The target is Lsr2, an actinomycete protein: MAQKVTVSLVDDLDGGQADETVDFALDGVSYQIDLSNENATELREALSSFLSSARRAGGRKKPGPKAGSSRSTSGPTSADREQNQAIREWARKRGLKVSDRGRIPADIVDQYHKAH

The starting minibinder is: SDPRPLYIIKIILVAVKAKKARKSGDKKKLRKLIRILRRIAKEVGEDNEEVRRIIEEAKELEEEAKKDDGGLEEKIERLMRLLRKLNKIVKNS

Predicted structure:
Amino acid sequence: MAQKVTVSLVDDLDGGQADETVDFALDGVSYQIDLSNENATELREALSSFLSSARRAGGRKKPGPKAGSSRSTSGPTSADREQNQAIREWARKRGLKVSDRGRIPADIVDQYHKAH
Amino acid sequence: SDPRPLYIIKIILVAVKAKKARKSGDKKKLRKLIRILRRIAKEVGEDNEEVRRIIEEAKELEEEAKKDDGGLEEKIERLMRLLRKLNKIVKNS
Repeated sequence: MAQKVTVSLVDDLDGGQADETVDFALDGVSYQIDLSNENATELREALSSFLSSARRAGGRKKPGPKAGSSRSTSGPTSADREQNQAIREWARKRGLKVSDRGRIPADIVDQYHKAH
Repeated sequence: SDPRPLYIIKIILVAVKAKKARKSGDKKKLRKLIRILRRIAKEVGEDNEEVRRIIEEAKELEEEAKKDDGGLEEKIERLMRLLRKLNKIVKNS
């Protein structure tokens, strides 16, 4: 005798079937809302109108599928540049080889974070 | 964690849908949105007297929307007022 267990997401807005979970954060707190594709699309559209009124923060946006390859120069923020410079200076003081430009080797970044 | 941002997001989404229903003249969507408002209000908490009043007003509005006819824009505006009241309660909670 076979038993079949089905788990389905319930749309948190209207109680129907949800097709996806939308993650968001507000003031450093993470939330999840389960929505049908239609409701999720409308939520994202509604949030877009708020974003067009907002000033962008200086942080790197989390990449969507399209951002990773076509924005190879969506690079470090001002704070990231300062941290990278500090890592290079620290590494030079310790006698580690590091270039003045470009990517800092991962082993050097790991050593820096272990020391700090 | 604080559930209030979830309530606010849901209220915004109902408000957007209500504006679309006004433009399209969709009376069935109006009735559905009123039911969704009542669901959100119950999640916010019926221990609040203002919330109980919103739920009762939404019930009356739903019954009026079932009867028919004319006054879609007036009913949408009443739905929008209830959404604003609930949003205020959530923000002040």

The site spans a target loop (D11 to G15), strand residues (F24, L26, Y31 to I33) and a helical stretch (E38 to L47). The binder meets it mainly through helix 1, with helix 2 beside the loop.

All structures and binding effects here are computed predictions, not measurements. Each trial mutates the template, the best design so far. Residues belong to the binder unless marked as the target's.

## Trial 1

D2E, I12F, L13F and E43K are made together. D2 forms a backbone hydrogen bond with target Y31, L13 rests against target L13, E42 and L43, and I12 and E43 graze target A46 and D12, respectively. Is predicted binding stronger or weaker?

Prediction: Much weaker. F12 reaches target A46 and F50, and F13 adds target N39, but the hydrogen bond and several contacts of P5, L6 and I9 disappear. The two rings may displace helix 1.

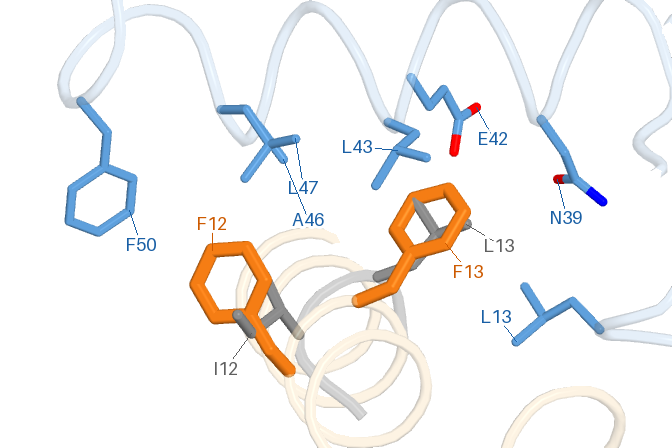
L13F and I12F near target L13, L43, A46 and F50, with old side chains gray, new ones orange and target residues blue. In every panel, a dashed line is a polar contact in that particular model; some don't hold up in repeat predictions, and the text doesn't count them.

## Trial 2

L6 sits against target F24 and Y31. K10 hydrogen-bonds to the backbone of target D12 and touches target L13 and I33. How does L6V, K10M, L13F and E43D together compare with the template?

Prediction: Far behind, with no reliable binding pose. Methionine cannot make lysine's side-chain hydrogen bond, one of several possible causes.

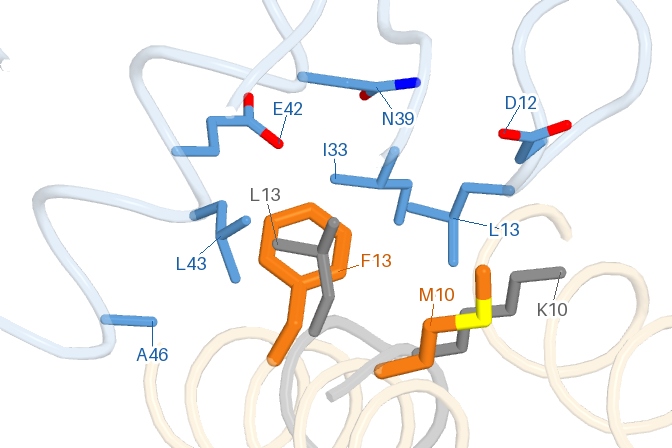
L13F and K10M near target D12, L13, I33 and L43.

## Trial 3

P5 lies against target L26 and Y31, while K17 hydrogen-bonds to target N39 and forms a salt bridge with target E42. Before ordering a variant with P5Q, L6M and K17I, should we expect better or worse binding?

Prediction: Much worse. Q5 and M6 retain their partners, but I17 offers only packing, and D2's hydrogen bond goes. Losing K17's polar contacts probably matters, despite a new salt bridge between K29 and target E38.

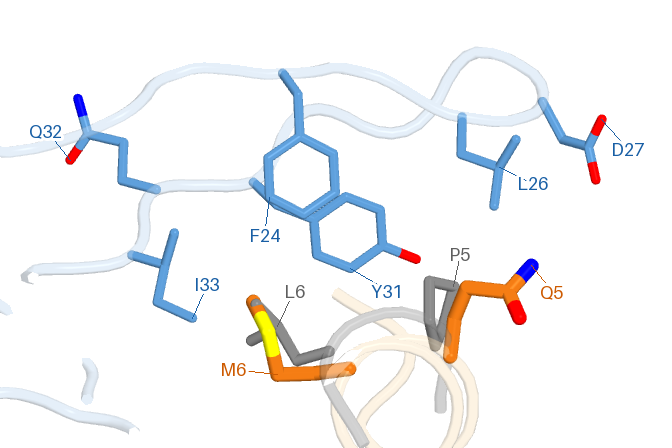
L6M and P5Q near target F24, L26, Y31 and I33.

## Trial 4

K17T changes the same lysine, alongside K29H and I40Y in helix 2. K29 has no steady contact, and I40 brushes target L13. Is this harmful or helpful to the modelled complex?

Prediction: Very harmful, and no dependable pose emerges. Short, uncharged threonine cannot replace the salt bridge, and tyrosine may crowd the target loop.

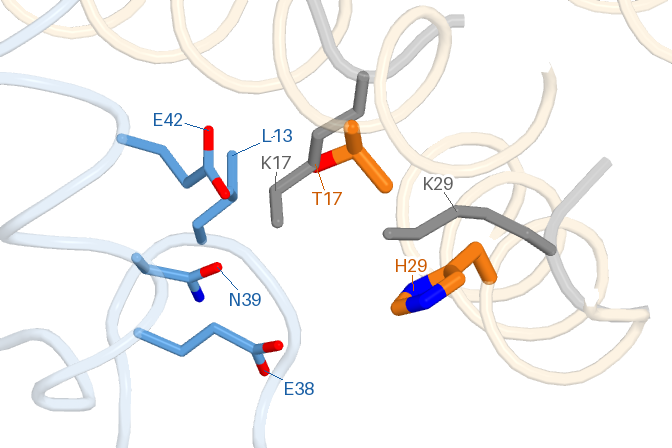
K17T and K29H near target E38, N39 and E42.

## Trial 5

L6E and I9L alter two residues touching target F24, with I9 also meeting target L43. L79F lies in helix 4, off the interface. Stronger or weaker predicted binding?

Prediction: Far weaker, without a settled pose. The likeliest problem is glutamate's charge against the target's aromatic rings.

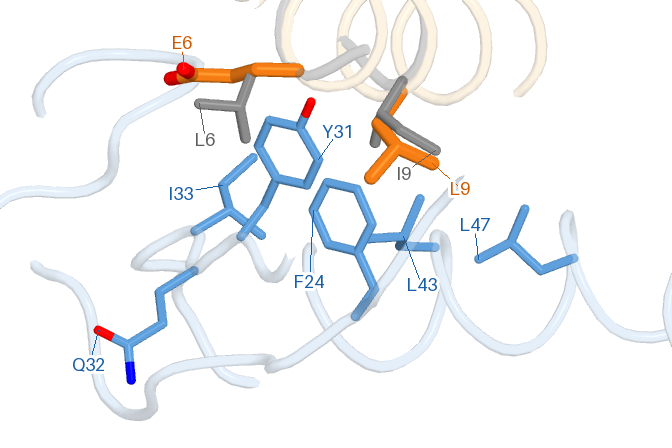
I9L and L6E near target F24, Y31 and L43.

## Trial 6

P5T, L6Q, K10I and L13F change residues that contact the target's strands, loop and helix. Where does this variant stand against the template?

Prediction: Far behind, and the model cannot place it confidently. Polar groups replace nonpolar ones and K10's amine is gone, so no single cause stands out.

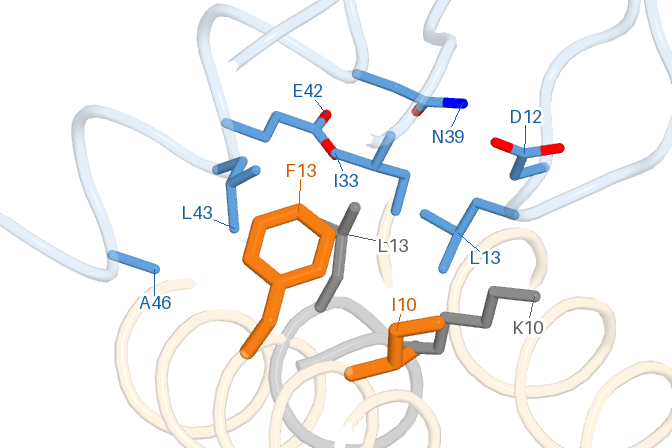
L13F and K10I near target D12, L13, I33 and L43.

## Trial 7

P5R and K10R come with I36E and R39E. In helix 2, I36 leans on target L13 and D14, and R39 skims the loop. Would this variant be expected to bind better or worse?

Prediction: Much worse, with no trustworthy pose. The loop carries three aspartates, which plausibly repel the two new glutamates.

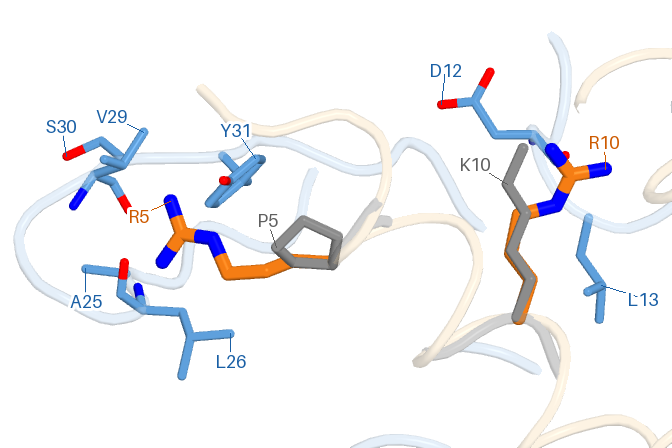
P5R and K10R, overlaid on the template's pose, near target D12, L13, L26 and Y31.

## Trial 8

V16 grazes target A46, K17 and K20 both pair with target E42, and R39 borders the loop. Do V16F, K17R, K20Y and R39N help or harm the modelled complex?

Prediction: They harm it greatly, leaving the pose uncertain. Arginine preserves one positive charge, but two others vanish from beside acidic residues, and the rings may be too bulky.

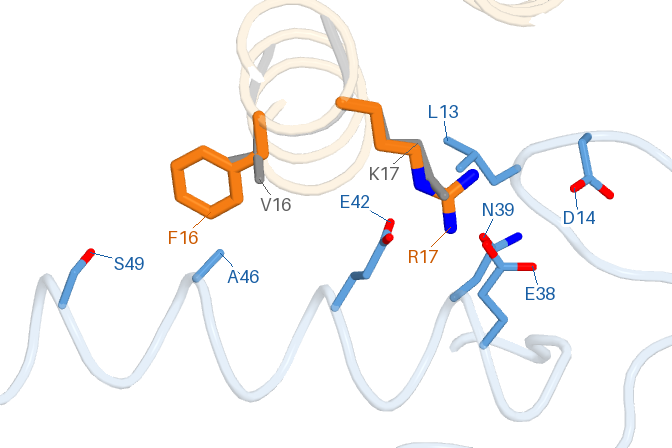
K17R and V16F, overlaid on the template's pose, near target N39, E42 and A46.

## Trial 9

D2V changes the residue bonded to target Y31. It comes with K29R, at a position without steady contact, and K32Q and I40L, whose original residues brush target D14 and L13, respectively. Is predicted binding stronger or weaker?

Prediction: Much weaker. R29 gains a salt bridge with target E38, but V2 and L40 hold no steady contact. The lost backbone hydrogen bond may contribute, although these modest changes do not fully explain the drop.

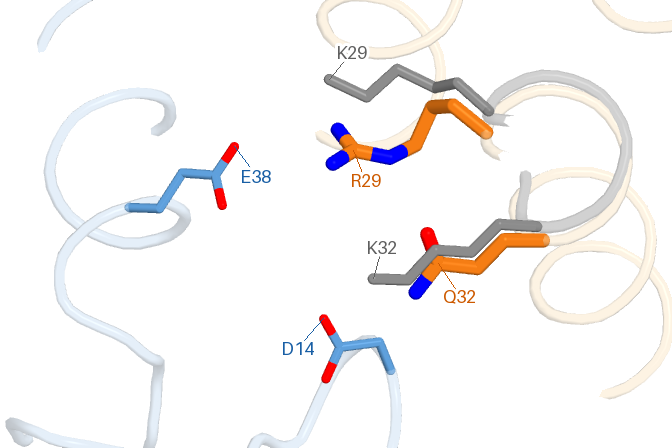
K29R and K32Q near target D14 and E38.

## Trial 10

L6E and I9V alter the pair against target F24, and K29M changes a residue with no steady partner. How does this variant stack up against the template?

Prediction: Far behind, with no convincing pose. As in trial 5, a charge on the nonpolar patch is suspect, and the smaller valine may leave a gap.

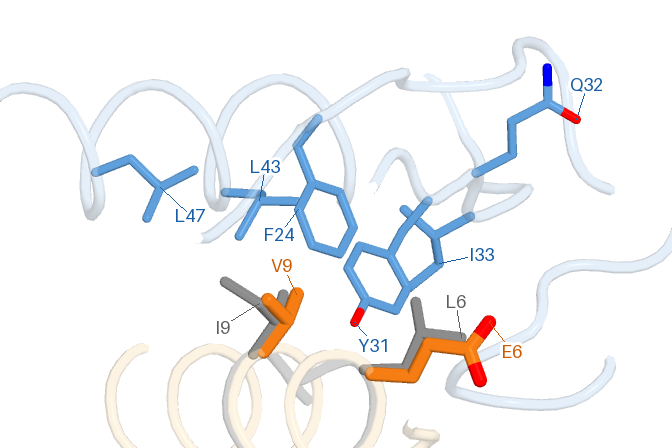
I9V and L6E near target F24, Y31 and L43.

## Trial 11

P3E and S24E lie in helix 1, and L33A in helix 2. None of the original residues steadily touches the target. Should we expect better or worse binding if we order this variant?

Prediction: Better, so it becomes the template. The new residues make no steady contact either, though K20 now also nestles against target E42. The contacts hardly explain the gain, which may be indirect, through the binder's helices.

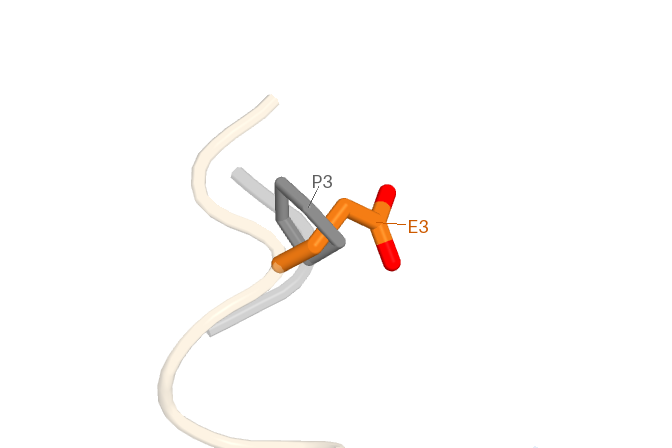
P3E, with no target residue close enough to draw.

## Trial 12

In this template, K20 pairs with target E42, K32 forms a salt bridge with target D14, R39 rests on that aspartate, and E43 grazes target D12. Are K20N, K32A, R39S and E43M harmful or helpful?

Prediction: Very harmful. N20 manages a hydrogen bond to target E42, but the other three lose touch with the target. Removing three positive charges facing an acidic surface is the probable cost.

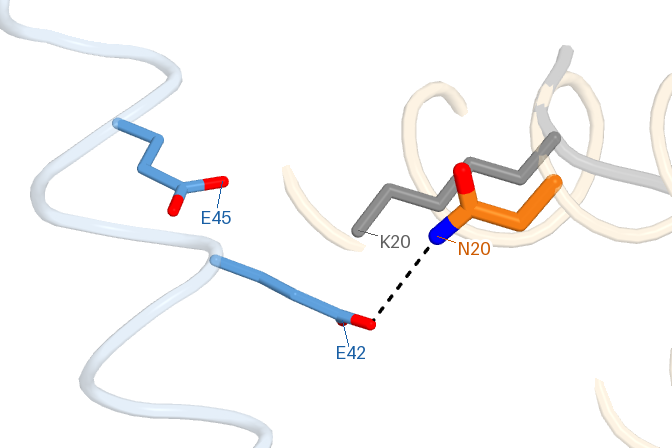
K20N near target E42 and E45.

## Trial 13

I12L changes a residue just reaching target A46. K19R, K42R and K91M change lysines without steady contacts. Stronger or weaker predicted binding?

Prediction: Stronger, and all four mutations join the template. L12 now packs against target A46. Leucine may fit there without the bulk of the phenylalanine in trial 1, though its effect is not isolated.

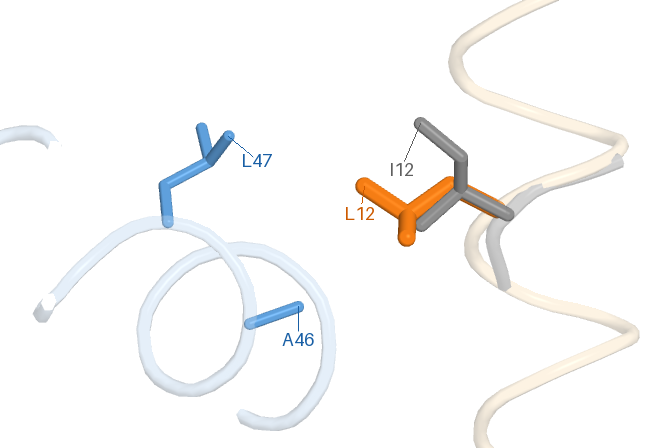
I12L near target A46 and L47.

## Trial 14

G71N lies in a loop, and N87R and K88R in helix 4, all without steady target contacts. How does this variant compare with the template?

Prediction: Roughly level, so the template stays. The new residues also remain off the interface, which probably explains the indifference.

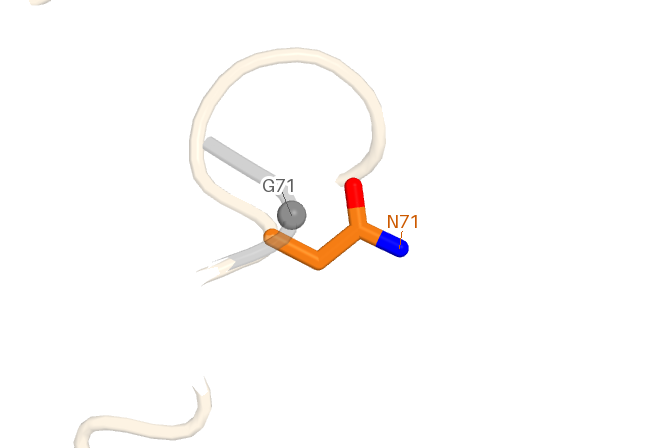
G71N, with no target residue close enough to draw.

## Trial 15

L6I changes the leucine against target F24 and Y31. V14I in helix 1 and R52Q in helix 3 change residues with no steady partner. Would ordering this variant promise better or worse binding?

Prediction: Neither; it is about the same and is not carried forward. I6 keeps both aromatic contacts, suggesting that a nonpolar side chain of leucine's size suffices. I40 gains contact with target L13, while K32 loses its salt bridge.

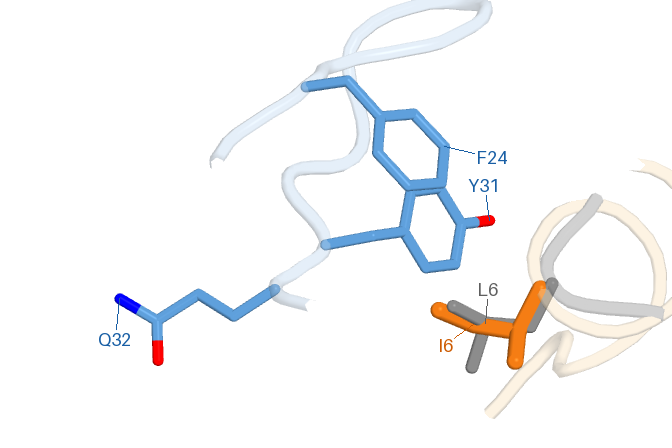
L6I near target F24, Y31 and Q32.

## Trial 16

D2Y, L6H and I9V alter residues facing target Y31 and F24, and K17N replaces the lysine bonded to target N39 and E42. Harmful or helpful to the modelled complex?

Prediction: Very harmful, and no clear pose is found. Nonpolar packing and a salt bridge are probably both compromised.

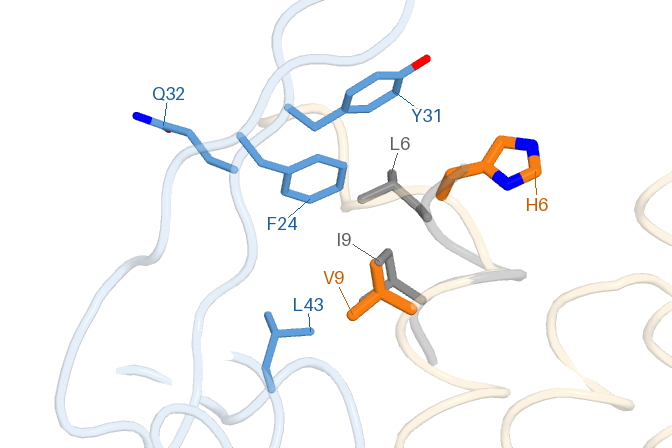
I9V and L6H, overlaid on the template's pose, near target F24, Y31 and L43.

## Trial 17

D2S, I9L and R39K change residues touching target Y31, F24 and L43, and D14, respectively. I55L lies off the interface in helix 3. Is predicted binding stronger or weaker?

Prediction: Weaker. S2 and L9 keep the old contacts, and K39 adds a hydrogen bond to the backbone of target D12. However, L6 trades target F24 and Y31 for target I33, and L12 leaves target A46, suggesting that helix 1 sits less snugly.

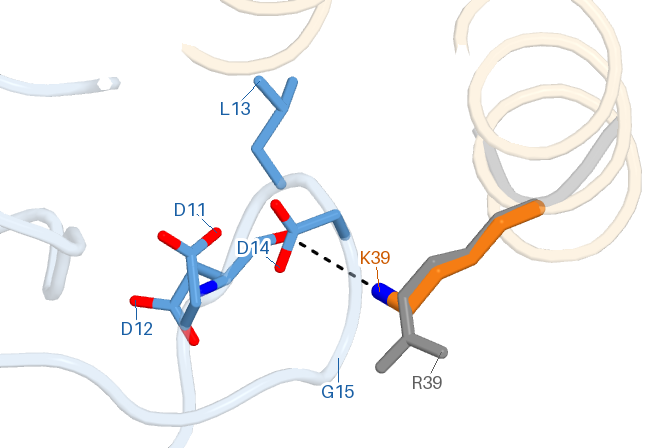
R39K beside the target loop from D11 to G15.

## What the target wants

The best design comes from trial 13 and carries P3E, I12L, K19R, S24E, L33A, K42R and K91M. It has a confidently modelled interface and is predicted to bind better than the start.

Its sequence is: SDERPLYIIKILLVAVKARKARKEGDKKKLRKAIRILRRIAREVGEDNEEVRRIIEEAKELEEEAKKDDGGLEEKIERLMRLLRKLNKIVMNS

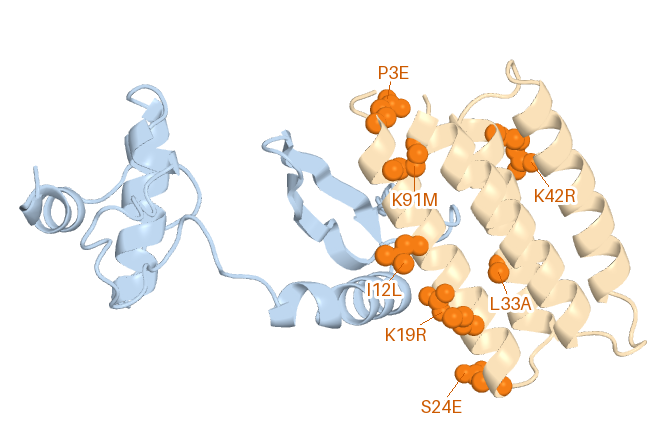
The final complex, with the target pale blue, the binder pale orange and side chains that differ from the start as orange spheres.

The predictions favor a nonpolar stripe on helix 1: P5, leucine or isoleucine at 6, I9, L12 and L13, covering target F24, L26, Y31, L13, L43 and A46. D2 holds target Y31 through a backbone hydrogen bond, and I36 covers target L13 and D14.

Around this stripe they favor long, positive side chains: K10 at the backbone of target D12, K17 at target N39 and E42, K20 at target E42, and K32 and R39 near target D14.

They disfavor polar or charged residues at 6, aromatic bulk at 12, 13 and 16, acids facing the target loop, and stripping away the positive border. Since every trial combines mutations, these preferences are inferences rather than single-residue effects.